The target is a SWIM-type domain-containing protein from Chloroflexota: MDSGLIRKREKAKRYAEQRERIQVQTLQVKFDGDNNPHTVKYIDNAWQCDCDFFRTRQTCSHTMALEMIMEGCSWAG

The starting design is a 68-residue minibinder: MSAEELARAYEEAAELAERILERTGGKSKLVRAGYEALKEMAEKGEFTKEDEDFLMTFLIFLRAKLAQ

Structure prediction before any mutation:
């Protein structure tokens, strides 16, 4: 095994653990919900989701779940 | 869920949301939005099943943020 490759993998692992280095500026995902798939975005310093719950309350299980997944990261704005 | 359980969940969620918003200077956008939704539900004076599902989801989210 190449020692340079081992060092690169160790660095990547260290970076993956240093979430404070990460600021999400834009994000778009397809979220497979219980009933329908949804498009969830972070853009222009704001969350967006095409589900009905988000439309009325500007939050939903999809946006909350993504923020929990990205625990430790910051969000632009 | 019972009226008593619902009241306890609401009070906990409101308290945790206020704590997080104070710590972050109001910068937690999803916590702020959820807190406003809680206030609207309380002013409405009734909790639909959708409101109860939201409350429990929000409470889990808040607990996770405070465990960080």
């Amino acid at each position: 095994m190449d020692s340079g490759l081992i060092r690169k993998r160790e660095k990547a692992k260290r970076y993956a653990e240093q979430r404070e280095r990460i600021q999400v500026q834009t994000l778009q995902v397809k979220f497979d919900g219980d009933n329908n798939p949804h498009t969830v975005k972070y853009i222009d310093n704001a969350w967006q989701c095409d589900c009905d719950f988000f439309r009325t309350r500007q939050t939903c299980s999809h946006t909350m779940a993504l923020e929990m997944i990205m625990e430790g990261c910051s969000w632009a704005g | 869920m019972s009226a008593e359980e619902l009241a306890r969940a609401y009070e906990e969620a409101a308290e945790l949301a206020e704590r997080i918003l104070e710590r972050t200077g109001g910068k937690s956008k999803l916590v702020r939005a959820g807190y406003e939704a809680l206030k609207e539900m309380a002013e409405k004076g009734e909790f639909t099943k959708e409101d109860e599902d939201f409350l429990m989801t929000f409470l889990i989210f808040l607990r996770a943020k405070l465990a960080q």

The site centres on a target helix bearing T63, M64, E67 and M68, flanked by W47, F53, R57 and the loop around T59. Binder helices 2 and 3 lie across it. All structures and binding effects here come from computer modelling, not measurement. Each round changes the parent sequence, meaning the best design so far.

## Round 1

L30→N/F54→I replaces a helix 2 leucine touching target W47, T59, T63, M64 and E67, and a helix 3 ring touching target F53, T59 and M64. The predicted gain is large, and this becomes the parent sequence. N30 hydrogen-bonds to target T59, T63 and E67, binder S28 also bonds to E67, and I54 keeps only M64. The polar network plausibly helps, though neither change is tested alone.

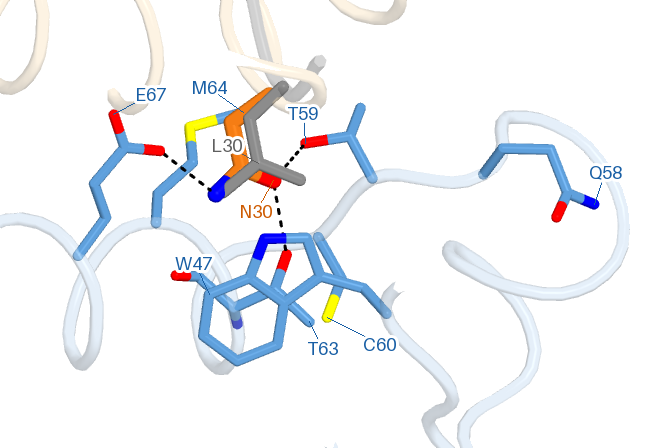
L30→N beside target T59, T63 and E67, with the old side chain gray, the new one orange and target residues blue. Dashes in these pictures mark polar contacts in a single prediction; the description keeps to bonds found in a majority of the models.

## Round 2

S28→R/E50→L/K65→Y alters a loop serine bonded to target E67, a glutamate against target F53, and a lysine salt-bridged to target E67 and E71. Predicted binding is greatly reduced. The binder cannot be placed reliably, perhaps because E67 loses two partners.

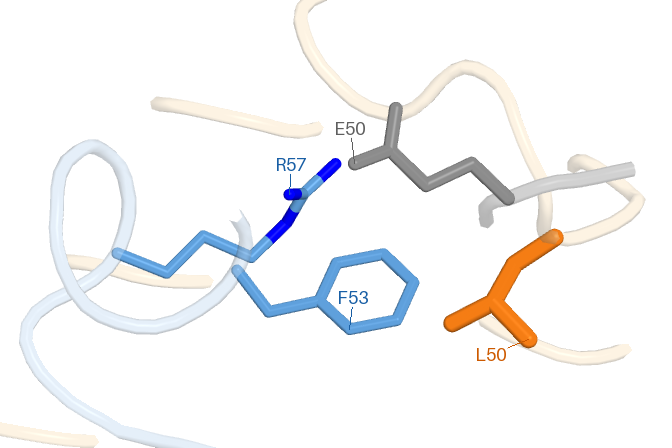
E50→L overlaid on the parent's pose, near target F53 and R57.

## Round 3

N30→I/E50→N/F61→L changes the hydrogen-bonding asparagine, the glutamate beside target F53, and a ring covering target M64, E67 and M68. The result is a much poorer predicted binder. N50 and L61 keep their neighbours, but the I30 side chain cannot hydrogen-bond, a likely cost.

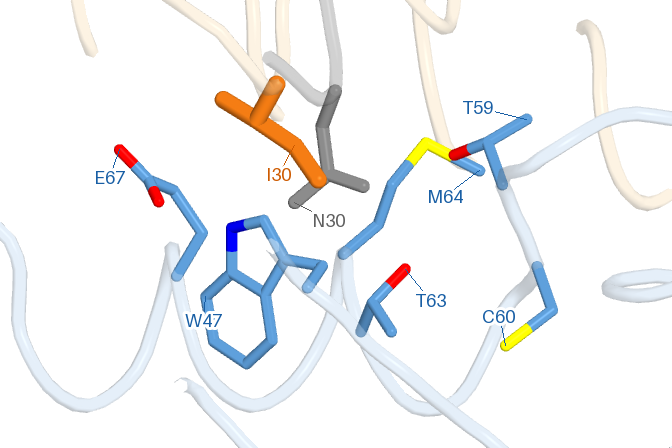
N30→I among target W47, T63, M64 and E67.

## Round 4

In K29→H/N30→Q/F58→L, the old lysine contacts target Y42 and W47, the asparagine holds its polar network, and the phenylalanine rests on target M64. The modelled interface deteriorates sharply. Q30 and L58 preserve their contacts, while H29 disengages and binder S28 releases target E67. These peripheral losses may contribute.

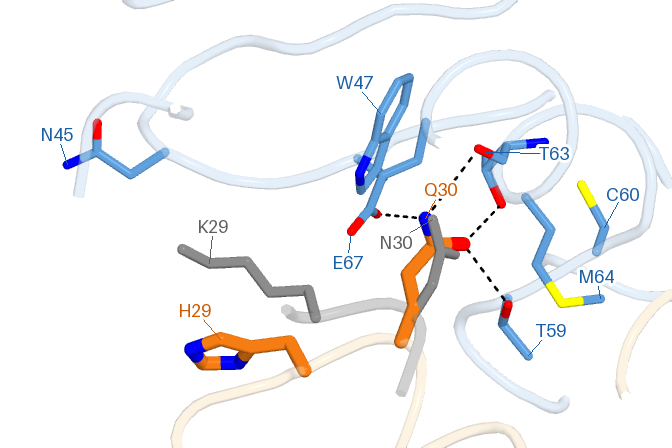
N30→Q and K29→H with target N45, W47, T63 and E67.

## Round 5

F58→K/K65→R replaces the ring on target M64 and the lysine paired with target E67 and E71. A large predicted loss follows, with no dependable binding geometry. Arginine retains the charge, so placing lysine against the hydrophobic methionine seems the likelier problem.

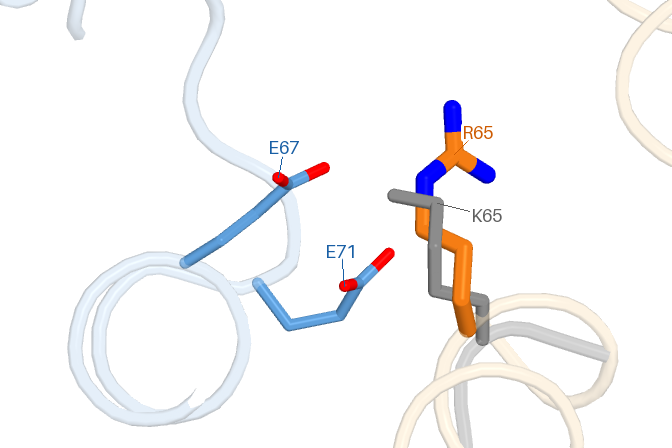
K65→R overlaid on the parent's pose, beside target E67 and E71.

## Round 6

K29→V/E50→D/F58→V shortens side chains that reach target Y42 and W47, F53, and M64, respectively. This is expected to reduce affinity greatly. The binder's placement becomes uncertain, possibly because the smaller residues fall short of their partners.

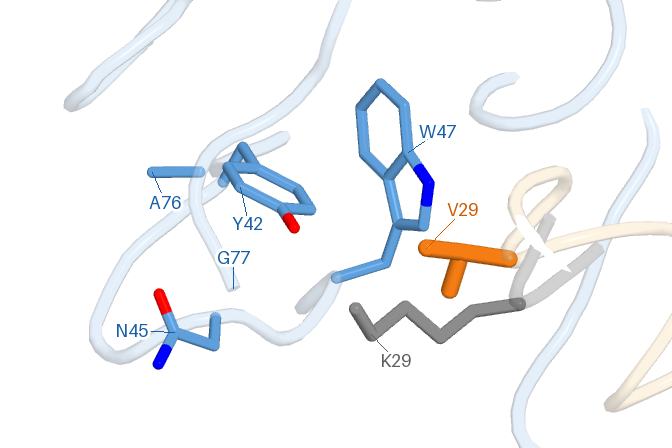
K29→V near target Y42, N45 and W47.

## Round 7

T57→V/K65→N changes two helix 3 residues, one against target S61 and one salt-bridged to target E67 and E71. Predicted binding is reduced. V57 adds contact with target M64, but N65 only grazes E67. Losing the charge pairs probably outweighs the added packing.

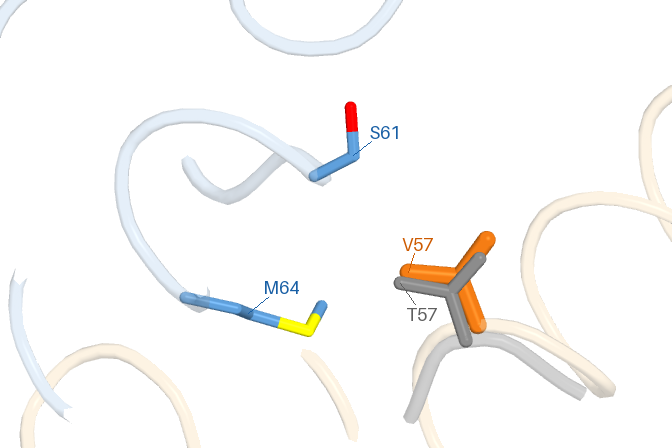
T57→V beside target S61 and M64.

## Round 8

E50→K/I54→M replaces residues touching target F53 and M64, respectively. Predicted binding is essentially unchanged, and the parent sequence stays. Binder M54 now meets target F53 while K50 hardly reaches it, so one contact may offset the other.

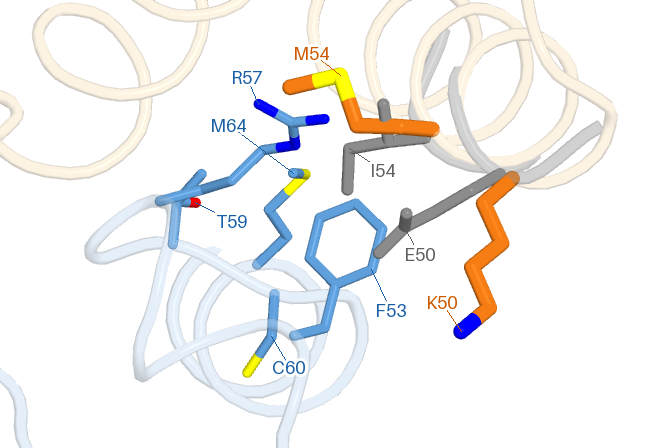
I54→M and E50→K with target F53, R57 and M64.

## Round 9

N30→L/E50→D/F61→I alters the polar network's asparagine, the contact with target F53, and the ring over target M64, E67 and M68. The predicted loss is large, and no reliable complex emerges. Removing both the amide and the broad aromatic surface could explain it.

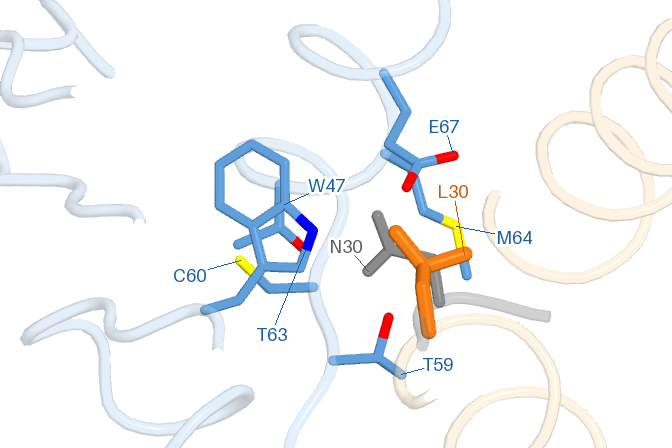
N30→L facing target T59, T63 and E67.

## Round 10

N30→W/Q68→Y replaces the asparagine bonded to target T59, T63 and E67 and the terminal glutamine against target E71. This variant is a far poorer predicted binder. Its contacts are uncertain, but tryptophan may be too bulky for the asparagine's niche.

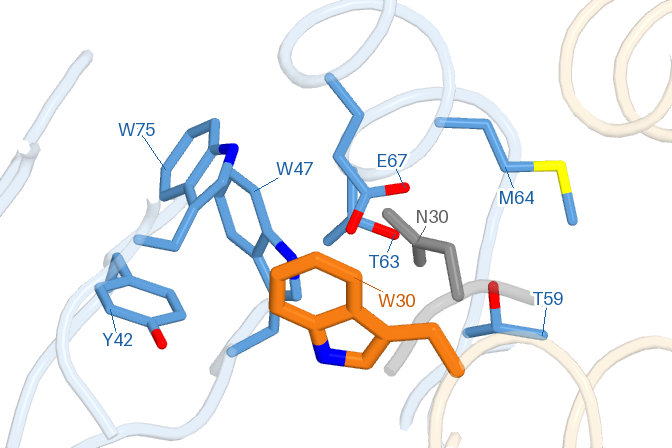
N30→W amid target Y42, W47, T63 and E67.

## Round 11

I54→L/F61→I changes two residues on target M64, the second also touching E67 and M68. The modelled interface deteriorates greatly. L54 turns to target R57, I61 retains only M64, and binder E50 and T57 lose their contacts. Helix 3 may sit less well without the ring.

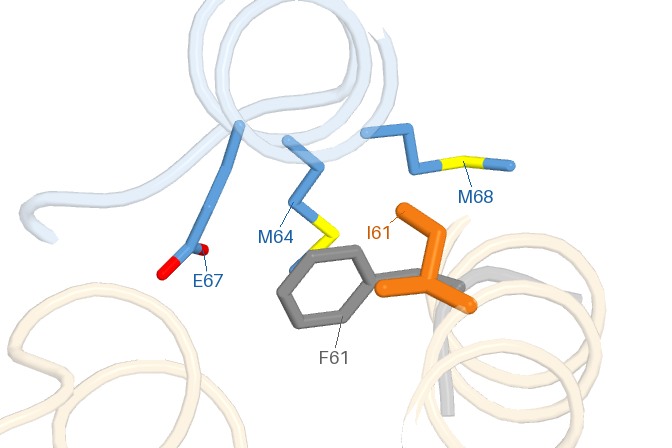
F61→I against target M64, E67 and M68.

## Round 12

N30→W/G34→A/Q68→N alters the hydrogen-bonding asparagine, a glycine grazing target T59, and the glutamine beside target E71. Predicted binding is sharply reduced, with no trustworthy placement. Added bulk on helix 2 may crowd the target.

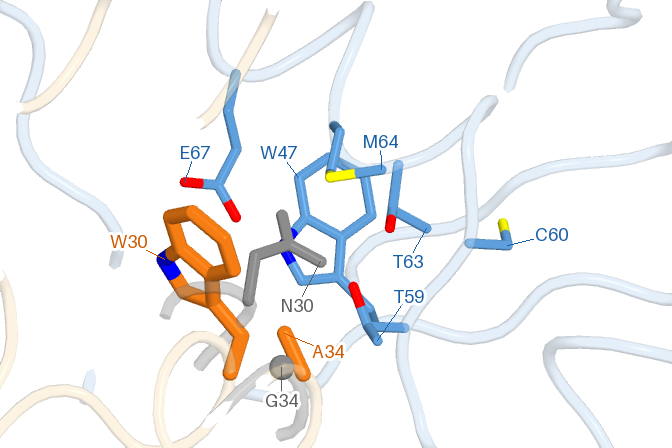
N30→W and G34→A near target W47, T59 and T63.

## Round 13

I20→V/V31→A/I54→F trims two residues in helices 1 and 2 that lack steady target contact, and replaces the isoleucine on target M64. The modelled interface improves, making this the parent sequence. Binder F54 lies against target F53 and R57, A37 also meets R57, and K29 bonds to the backbone of target N45. The ring plausibly suits the flat faces of phenylalanine and arginine, though the trims could also help by adjusting helix packing.

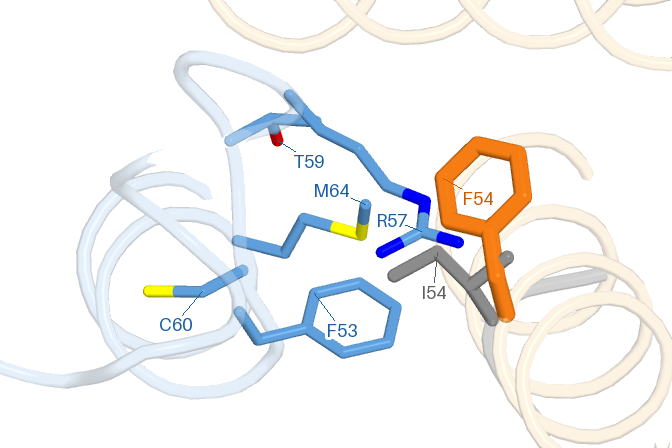
I54→F with target F53, R57 and M64.

## Round 14

T57→N/A64→M replaces residues resting on target S61 and M68. Expected affinity is about the same, and neither change is kept. N57 just brushes target M64, and the new methionine meets target M68 as alanine did, suggesting tolerant positions.

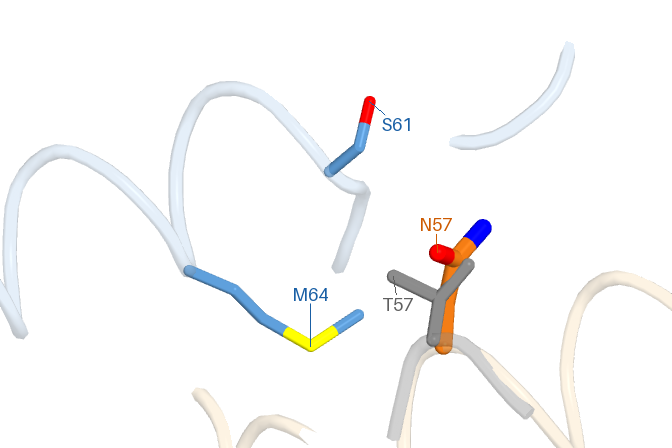
T57→N near target S61 and M64.

## Round 15

K29→Q/A31→I changes the lysine contacting target Y42, N45 and W47, and an alanine with no steady target partner. Predicted binding holds level, so the parent sequence stays. Q29 still lies against target W47 and bonds to the backbone of W47 and Q58, which may compensate for the lysine's lost bonds. I31 makes no lasting contact.

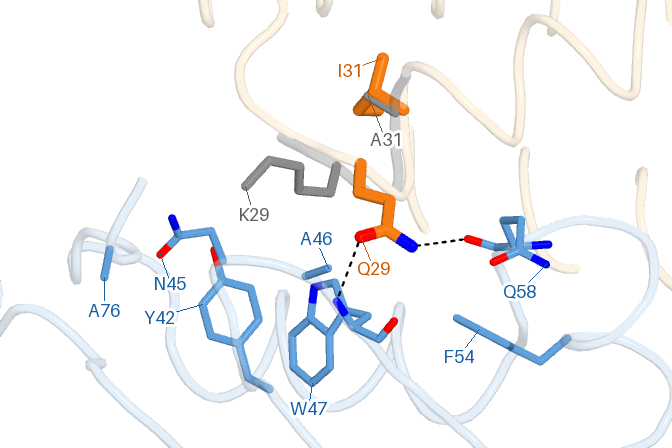
K29→Q and A31→I with target Y42, N45, W47 and Q58.

## Round 16

N30→S/E50→I replaces the network's asparagine and a glutamate that now forms a salt bridge with target R57. The outcome is a large predicted loss. S30 bonds only to target E67, apparently too short to bridge the threonines as well. I50 touches target F53 but gives up the salt bridge, which may add to the cost.

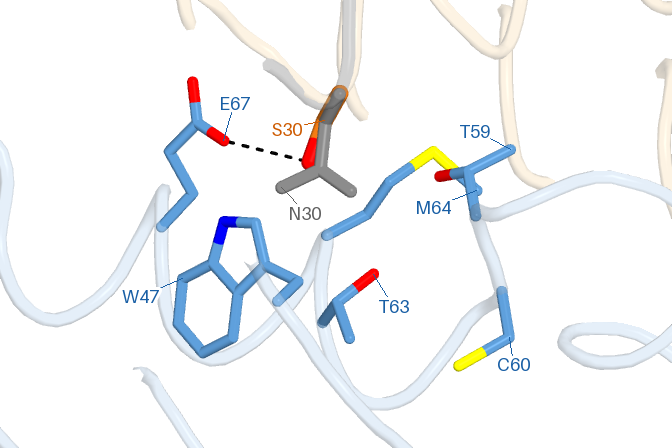
N30→S beside target T59, T63 and E67.

## Round 17

N30→Q/E50→R changes the same partners of target T59, T63, E67 and R57. It is expected to reduce affinity. Q30 keeps the network, but binder S28 again releases target E67, and binder R50 and F54 are not in contact with target R57. Both the longer amide and charge repulsion are possible causes.

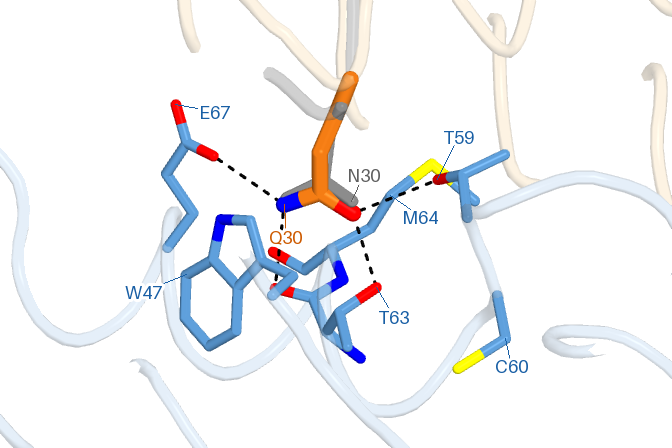
N30→Q among target W47, T59, T63 and E67.

## Round 18

S28→D/N30→L/F61→L alters three residues touching target E67, the first two through hydrogen bonds. Predicted binding is greatly reduced, and the binding geometry is unresolved. Aspartate may repel E67, while L30 cannot supply the amide's bonds.

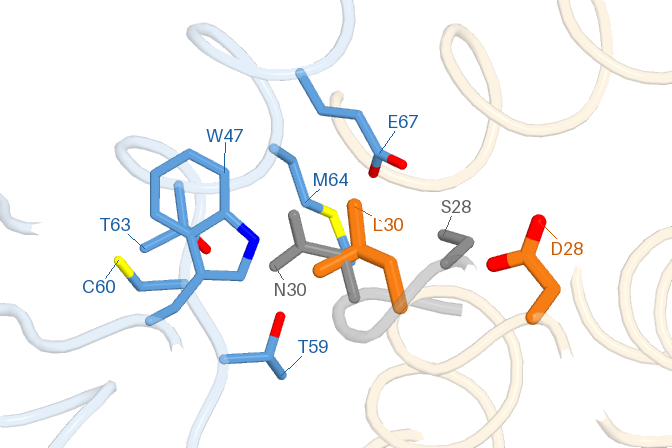
N30→L and S28→D near target T59, T63 and E67.

## The resulting design

The best design comes from round 13 and is a far better predicted binder than the start. It carries I20→V/L30→N/V31→A, with F54 restored: MSAEELARAYEEAAELAERVLERTGGKSKNARAGYEALKEMAEKGEFTKEDEDFLMTFLIFLRAKLAQ

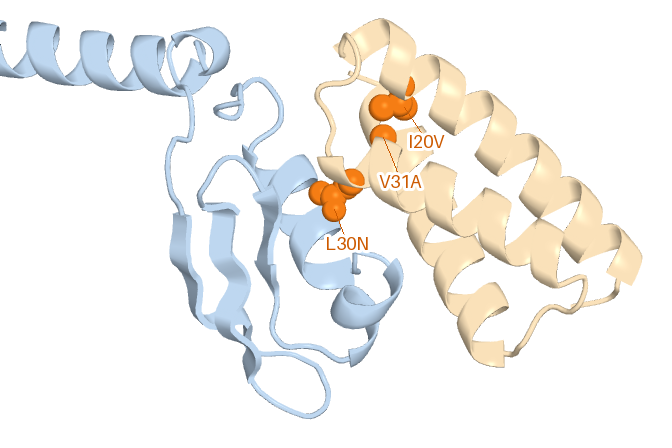
The whole complex, with the target pale blue, the binder pale orange and side chains that differ from the start as orange spheres.

The predictions favor asparagine at binder position 30, hydrogen-bonded to target T59, T63 and E67 and supported by binder S28. Every variant replacing it fares worse, although each also carries other changes. Position 29 appears to suit a long polar side chain, lysine or glutamine, along target W47.

On helix 3, they favor F54 against target F53 and R57, F58 on target M64, and F61 across target M64 and M68. Complementary charges flank these rings, with binder E50 and D51 facing target R57 and binder K65 facing target E67 and E71. Binder positions 31, 57 and 64 look more tolerant. The predictions argue against hydrophobic or differently sized residues at 30, smaller or charged replacements for the rings at 58 and 61, and loss of the positive charge at 65.